Changing an antibody against a CPCC family protein, step by step

The target was a CPCC family cysteine-rich protein from Gammaproteobacteria, possibly a single domain of it.

Target sequence: MCEKKFTCPCCGYKSLELEPPGTFTICEVCDWEDDNVQFHDPDYEGGANLYSLRQAQYKYSEGYRARLHKPAFKKDSSWVQLAKVPEVEAGG

Starting antibody Fv, numbered sequentially along each chain: VH: QVQLQQPGADLVRPGVSVKLSCKASGYTSTKSPMNWVKQRPGQGLEWIGMIIPAYDFTRLSQKFKDKATLTVDKSSSTAYMQLSSPTSEDSAVYYCARNNLKQNTMAYWGQGTLVTVSA VL: DIVLTQSPASLTVSLGQRATISCRASKSLLRFGDNYLEWYQQKPGQPPKLLIYRASNLQSGIPARFSGSGSRTDFTLTINPVEADDVATYYCQQFLLGPTTFGGGTKLEIK

The two are predicted to dock like this:
């Protein structure tokens, strides 16, 4: 049987029951709530999460964990963390 | 300073849809959510939903999905909430509340519109 | 939806004393090291006013006699010392899981 899990945009683990974006489910690994606006604008800080997607990914990469031990989920090898700082065009 | 202006009262006949307005003035970003909150006389606060003008994104609580419609006119900085098919249960004060974007909190409130649904 | 249960429903204290108001959440409000809980004050005929954000941070312009504490599911608003201007109803609020909810309120009165 196949237990289909979907990749959390924040931590990259296949922890979500529904396919993001916009499900408003909370990742058990990193506490990211799947907010449609924050998925499409990864620097938006006014959504369901206090931090933007980029900021939350960085916090997780620095060691933030939602609980004392991580549930057993597989990391999505195709998931790539956003750059720490958004690329800014010269001159503008 | 952010200020939100709402009409003080609106008398509504049952079944006749009403559209409440909330005009924002002062500095406010179109990325800041505008929330709507219901309070029946002598009762607590109920969140109805919110709209984010910059993304044309709305979210309603489940209780209000078939009752309320949220829109915004960005050119006039005015948010609207339409109540469909009002009943006496819809008689309440309706607040608009705008987020402080940096805190992500409902920091700025209108004075509320008292909606009375009467025969 | 997350249920916030406030206690007591009403509270009477003497001027100068300490008032404590409890808010209990049906689910932990802790995410990324912050508790997603706010406290509001509402006087009759007025909109709510934000007092405390993220459980313990005092909003600009609010007197230091207001403070918030607690984590995860158990939160407390403390008013010390209570002044006459504090007669109001106090609400907690959360916005974990997107749909925000409010507690049922606690009415504070002075003896």
């Amino acid at each position: 049987m196949c237990e289909k899990k979907f990749t959390c945009p924040c931590c990259g683990y296949k922890s979500l029951e529904l396919e993001p974006p916009g499900t408003f489910t909370i990742c058990e690994v990193c506490d990211w709530e799947d907010d449609n606006v924050q998925f499409h604008d990864p620097d938006y800080e006014g959504g369901a999460n206090l931090y933007s997607l980029r900021q939350a990914q960085y916090k997780y990469s620095e060691g933030y964990r939602a609980r004392l031990h991580k549930p057993a989920f597989k990391k999505d090898s195709s998931w790539v963390q956003l750059a720490k700082v958004p690329e800014v065009e010269a001159g503008g | 300073q952010v200020q939100l202006q709402q009409p003080g009262a609106d008398l509504v006949r049952p079944g006749v849809s009403v559209k409440l307005s909330c005009k924002a003035s002062g500095y406010t970003s179109t990325k800041s959510p505008m929330n709507w909150v219901k309070q029946r006389p002598g009762q607590g606060l109920e969140w109805i939903g919110m709209i984010i003008p910059a993304y044309d994104f709305t979210r309603l609580s489940q209780k209000f999905k078939d009752k309320a419609t949220l829109t915004v006119d960005k050119s006039s900085s005015t948010a609207y909430m339409q109540l469909s098919s009002p009943t006496s249960e819809d008689s309440a004060v309706y607040y608009c509340a705008r987020n402080n974007l940096k805190q992500n909190t409902m920091a700025y409130w209108g004075q509320g519109t008292l909606v009375t649904v009467s025969a | 939806d997350i249920v916030l249960t406030q206690s007591p429903a009403s509270l009477t204290v003497s001027l100068g004393q300490r008032a404590t108001i409890s808010c209990r959440a049906s689910k932990s409000l802790l995410r990324f090291g912050d508790n997603y809980l706010e406290w509001y004050q509402q006087k009759p005929g007025q909109p709510p006013k934000l007092l405390i954000y993220r459980a313990s941070n005092l909003q600009s312009g609010i007197p230091a006699r207001f403070s918030g504490s607690g984590s995860r599911t158990d939160f407390t608003l403390t008013i010390n010392p209570v002044e006459a201007d504090d007669v109001a109803t106090y609400y907690c609020q959360q916005f974990l899981l997107g749909p925000t909810t409010f507690g049922g309120g606690t009415k504070l009165e002075i003896k």

All structures and binding outcomes described here came from computer prediction, and none was measured.

Step 1. Light Y36G + G98F changed a CDR-L1 tyrosine that lay against target L50 and hydrogen-bonded to its backbone, and a CDR-L3 glycine that grazed target E33. The variant was predicted to bind worse than the starting sequence. Light F98 reached target A48, but G36 held nothing, so the new contact probably could not make up for the missing ring and hydroxyl.

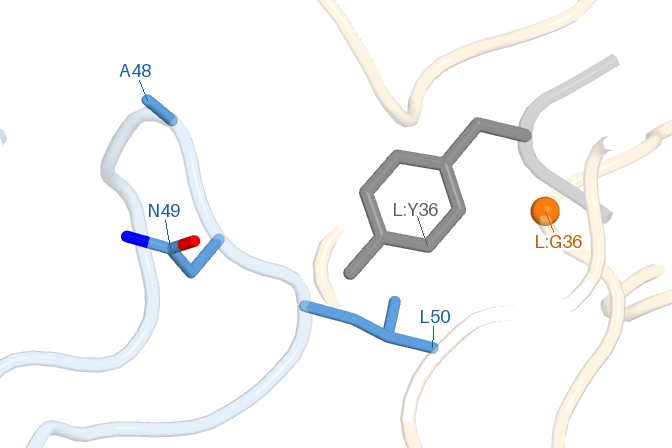
Light Y36G near target A48, N49 and L50, with the old side chain in gray, the new one in orange and target residues in blue. The close-ups each come from a single predicted structure, whose polar contacts are dashed; the description keeps to bonds found in a majority of the models.

Step 2. Light L30F + F32W altered CDR-L1, where L30 brushed target D31 and F32 sat among target D31, W32, Y51, A56 and Y64. Predicted binding stayed about the same, and the pair was dropped. The tryptophan added target C30 and K59 and hydrogen bonds to D31, but light D34's packing and light Y36's hydrogen bond at target L50 disappeared. Gains and losses may have cancelled.

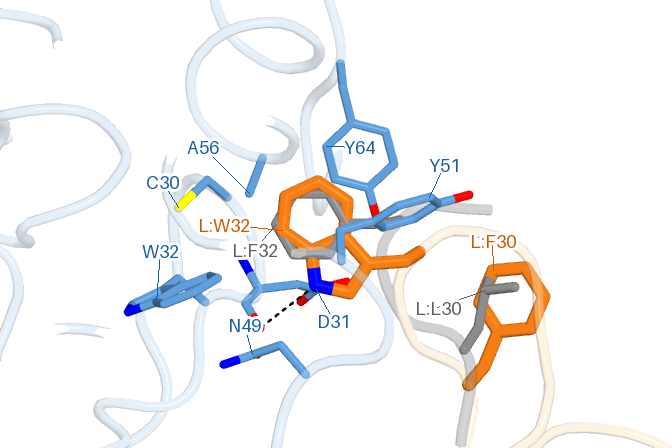
Light L30F + F32W with target C30, D31, W32, Y51 and Y64.

Step 3. Heavy R59Y + L101K replaced a CDR-H2 arginine resting on target F24 and a CDR-H3 leucine at the edge of target Y44 and G46. This design was predicted to bind worse. Heavy Y59 still met F24, while K101 found no stable partner and light D34 slipped off target L50. Those losses may have mattered, though neither change was tested alone.

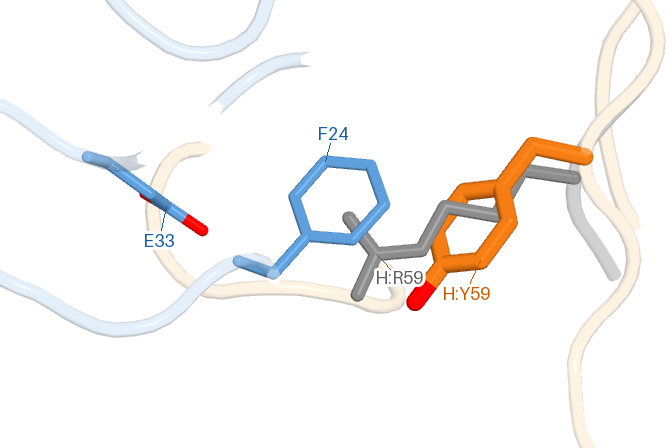
Heavy R59Y beside target F24 and E33.

Step 4. Heavy R59G + light R31L removed the arginines lying against target F24 and D31, respectively. The result was predicted to bind far worse. No reliable bound arrangement emerged, so new contacts could not be read. Losing both a supporting side chain and a positive charge near an acidic patch was a plausible cause.

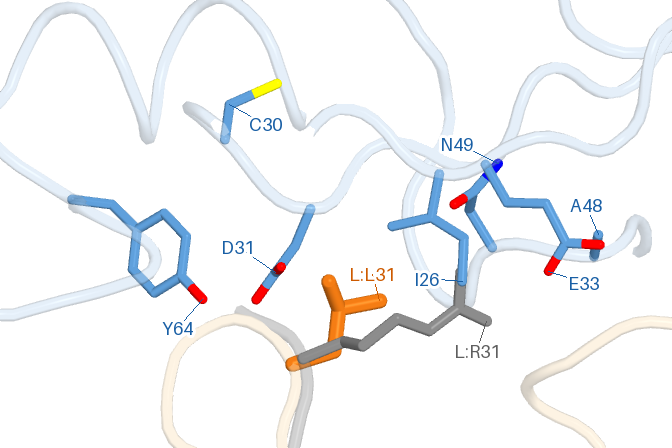
Light R31L, overlaid on the parent sequence's pose, near target I26, D31 and E33.

Step 5. Light F32M + D34F changed the phenylalanine nestled among target D31, W32, Y51, A56 and Y64, and an aspartate that touched target L50 and hydrogen-bonded to Y51. The pair was predicted to bind better and became the parent sequence. Light M32 kept the old contacts and added target C30, F34 lay against both L50 and Y51, and R31 gained a hydrogen bond to the target D31 backbone. A ring probably suited the largely nonpolar L50 and Y51 side chains better than a carboxylate did.

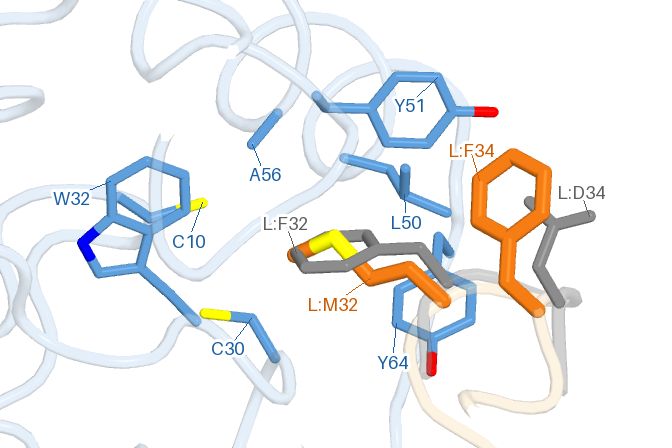
Light F32M + D34F with target C30, W32, L50, Y51 and Y64.

Step 6. Light P99L replaced a CDR-L3 proline that had no lasting contact with the target. It was predicted to bind better and was carried forward. The leucine made no lasting contact either, but the backbones of light G98 and M32 now hydrogen-bonded to target E33 and D31, respectively. Light R31 gave up its bond to the D31 backbone and gained packing on E33. Removing proline's constraint may have let the loop settle closer.

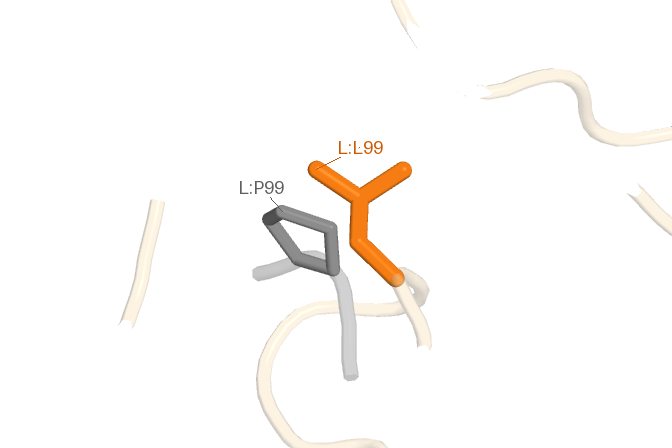
Light P99L, with no target residue near enough to be drawn.

Step 7. Light Q59A shortened a CDR-L2 glutamine that did not engage the target. Binding was predicted to be about the same, and the parent sequence stood. The alanine was also out of contact, which likely explained the indifference.

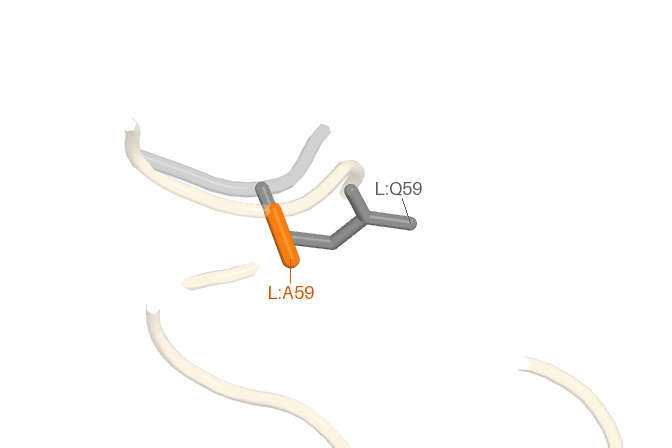
Light Q59A, with no target residue within drawing range.

Step 8. Heavy S32G + heavy N100K + light R31K changed two residues without steady contacts, in CDR-H1 and CDR-H3, and a well-connected arginine. That arginine touched target I26 and D31, formed a salt bridge with E33, and hydrogen-bonded to N49 and the A48 backbone. Together the changes were predicted to bind better, giving a new parent sequence. Light K31 kept all but the N49 bond, heavy G32 grazed target Y44, and heavy K100 stayed clear. Heavy N104 drew closer to target G46 and G47, while heavy I52 left target Y44 and light M32 left Y51. The closer CDR-H3 fit may have helped, but no single change could be credited.

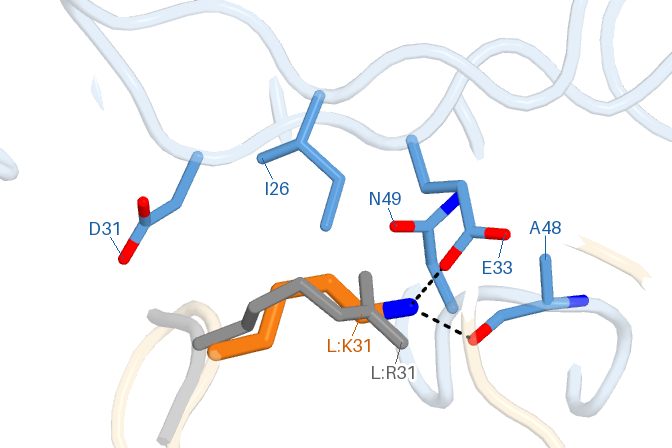
Light R31K among target I26, D31, E33, A48 and N49.

Step 9. Heavy Y55H + light Y36L replaced two tyrosines. The heavy one lay against target V37, D41 and Y44 and hydrogen-bonded to D41, and the light one held target L50. The variant was predicted to bind worse. Histidine preserved the heavy-chain contacts, whereas leucine lost L50, and heavy N104 loosened from target G46 and G47. Suspicion fell mainly on the light-chain change, since leucine had no hydroxyl to offer.

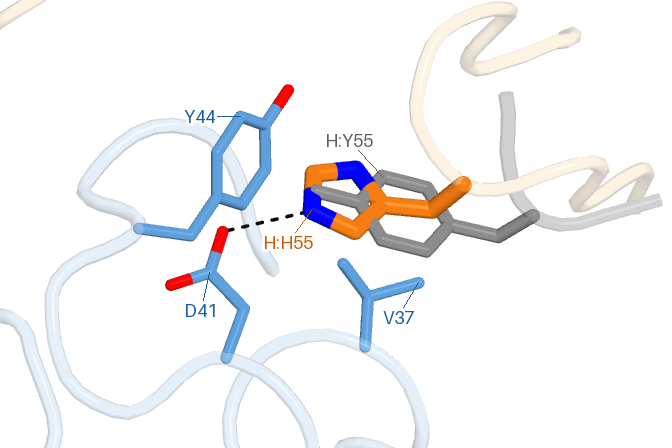
Heavy Y55H with target V37, D41 and Y44.

Step 10. Light K31R + L96F + G98L changed the lysine paired with target E33, a leucine brushing target I26 and E33, and the glycine whose backbone bonded to E33. The combination was predicted to bind worse. Light F96 packed against I26 and E33, and L98 against target F24, G47 and A48, but the backbone bond was gone. Light R31 kept only its contacts with E33. The added bulk may have displaced well-placed polar interactions.

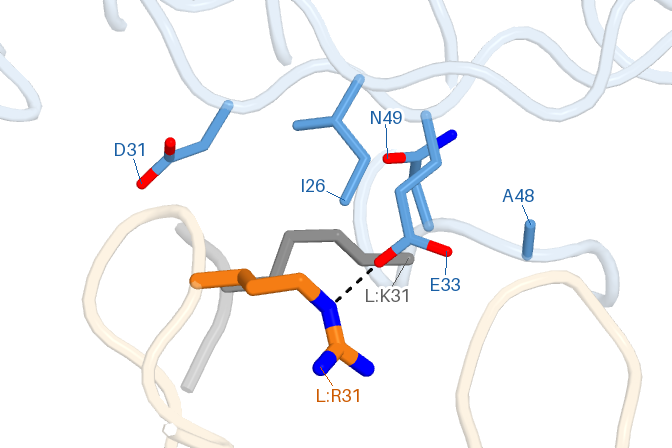
Light K31R near target I26, D31, E33 and A48.

Step 11. Heavy K31W + light Y36H + light L96T took away a CDR-H1 lysine that formed a salt bridge with target D41 and held Y44, the tyrosine on target L50, and the leucine near target I26 and E33. Again the design was predicted to bind worse. Heavy W31 made no stable contact, light H36 only skimmed target A48 and L50, and T96 only skimmed E33. Losing anchors on both chains was the likely cost.

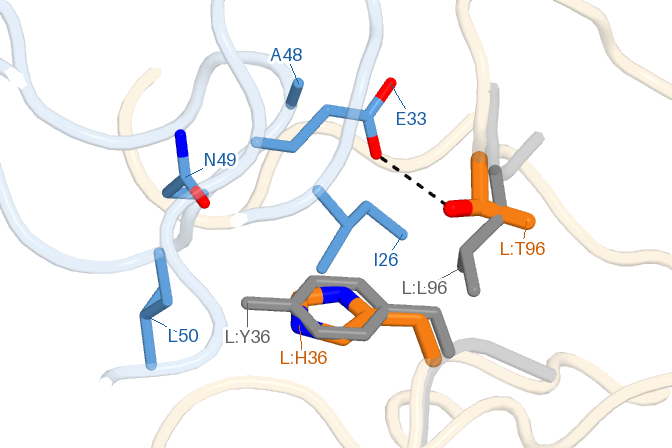
Light Y36H + L96T near target I26, E33, A48 and L50.

Step 12. Light K31R + F34D restored two starting residues, replacing the lysine at target E33 and the ring on target L50 and Y51. This was predicted to bind worse than the parent sequence. Arginine kept the salt bridge and added hydrogen bonds, aspartate exchanged packing on Y51 for a hydrogen bond, and light M32 lost its bond to target D31. Nonpolar cover at light 34 may have been worth more than the extra polar contacts.

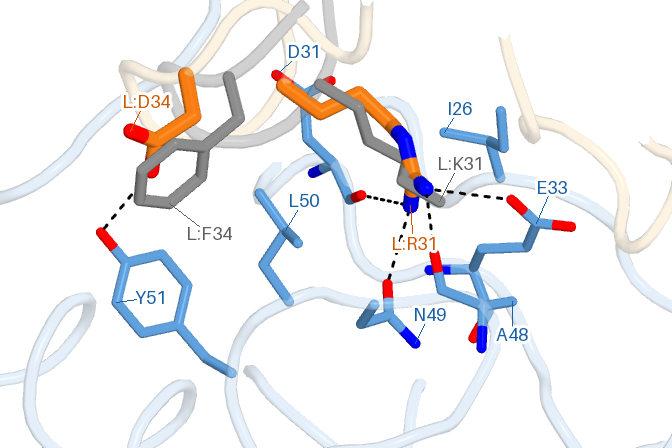
Light K31R + F34D with target D31, E33, N49, L50 and Y51.

Step 13. Light M32F returned phenylalanine to a site where methionine touched target D31, W32, A56 and Y64. Predicted binding was essentially level, so methionine stayed. The ring lost target W32 but added C10, C30, Y51 and K59. The site seemed to accept either residue, which suggested that D34F had supplied the gain in step 5.

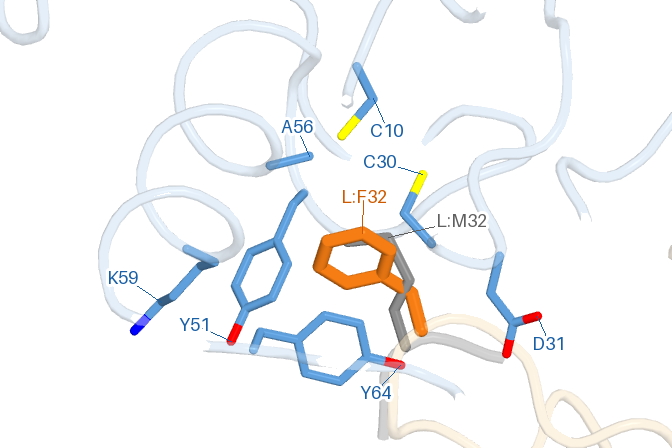
Light M32F among target C10, C30, D31, Y51, K59 and Y64.

Step 14. Heavy G32R + light Y36V + light F95T changed the glycine beside target Y44, the tyrosine on target L50, and a CDR-L3 phenylalanine grazing target G47 and A48. The trio was predicted to bind far worse. None of the new residues held the target, and heavy N104 stopped packing on G47. Support along the target's G47 to L50 stretch had probably become too thin.

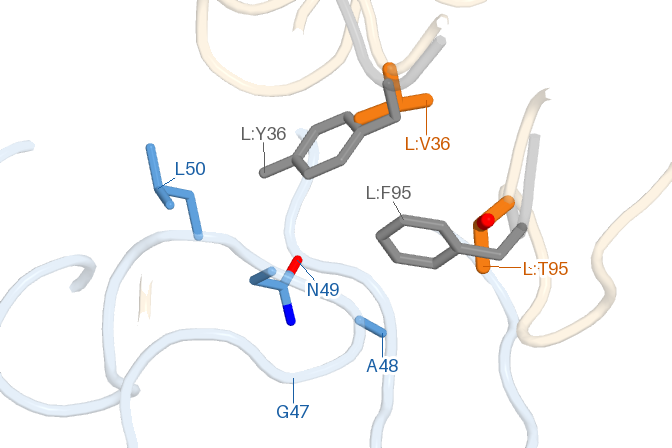
Light Y36V + F95T near target G47, A48, N49 and L50.

Step 15. Light K31R + F34V + Y36L altered the lysine at target E33 and both CDR-L1 rings on target L50. This variant was predicted to bind far worse. Valine still reached target L50 and Y51, but leucine hardly touched L50, and arginine retained only target D31. A new salt bridge from heavy K102 to target E45 apparently could not offset the lost E33 salt bridge and L50 hydrogen bond.

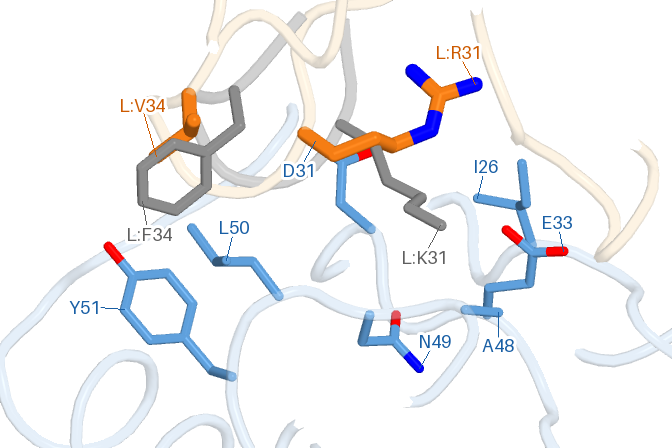
Light K31R + F34V with target D31, E33, L50 and Y51.

The best design came from step 8 and was predicted to bind far better than the start. It carried heavy S32G + N100K and light R31K + F32M + D34F + P99L.

Final sequence: VH: QVQLQQPGADLVRPGVSVKLSCKASGYTSTKGPMNWVKQRPGQGLEWIGMIIPAYDFTRLSQKFKDKATLTVDKSSSTAYMQLSSPTSEDSAVYYCARNKLKQNTMAYWGQGTLVTVSA VL: DIVLTQSPASLTVSLGQRATISCRASKSLLKMGFNYLEWYQQKPGQPPKLLIYRASNLQSGIPARFSGSGSRTDFTLTINPVEADDVATYYCQQFLLGLTTFGGGTKLEIK

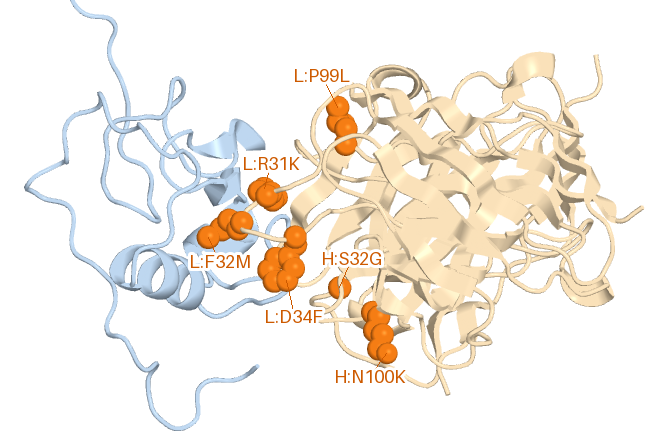
The final complex, with the target in pale blue, the antibody in pale orange and side chains that differ from the start as orange spheres.

On the light chain, the predictions favored a positive residue at 31 facing target D31 and E33, with lysine in the best design, and a large nonpolar one at 32, where methionine and phenylalanine both served. They favored aromatic cover for target L50 and Y51, from phenylalanine at 34 and a tyrosine at 36 that also bonded to the L50 backbone. In CDR-L3, leucine was preferred to proline at 99, with the backbone at L97 and G98 meeting target E33.

On the heavy chain, the modelled interface rested on K31's charge and Y55's polar ring at target D41 and Y44, on the broad side chains of F57 and R59 at target F24, and on N104's amide along the target G46 and G47 backbone.

The predictions argued most consistently against replacing light Y36: every such variant fared worse, although each carried other changes too. They also discouraged, again only in combinations, removing the positive charge at position 31 of either chain, replacing heavy R59, putting aspartate at light 34, or adding bulk at light 98.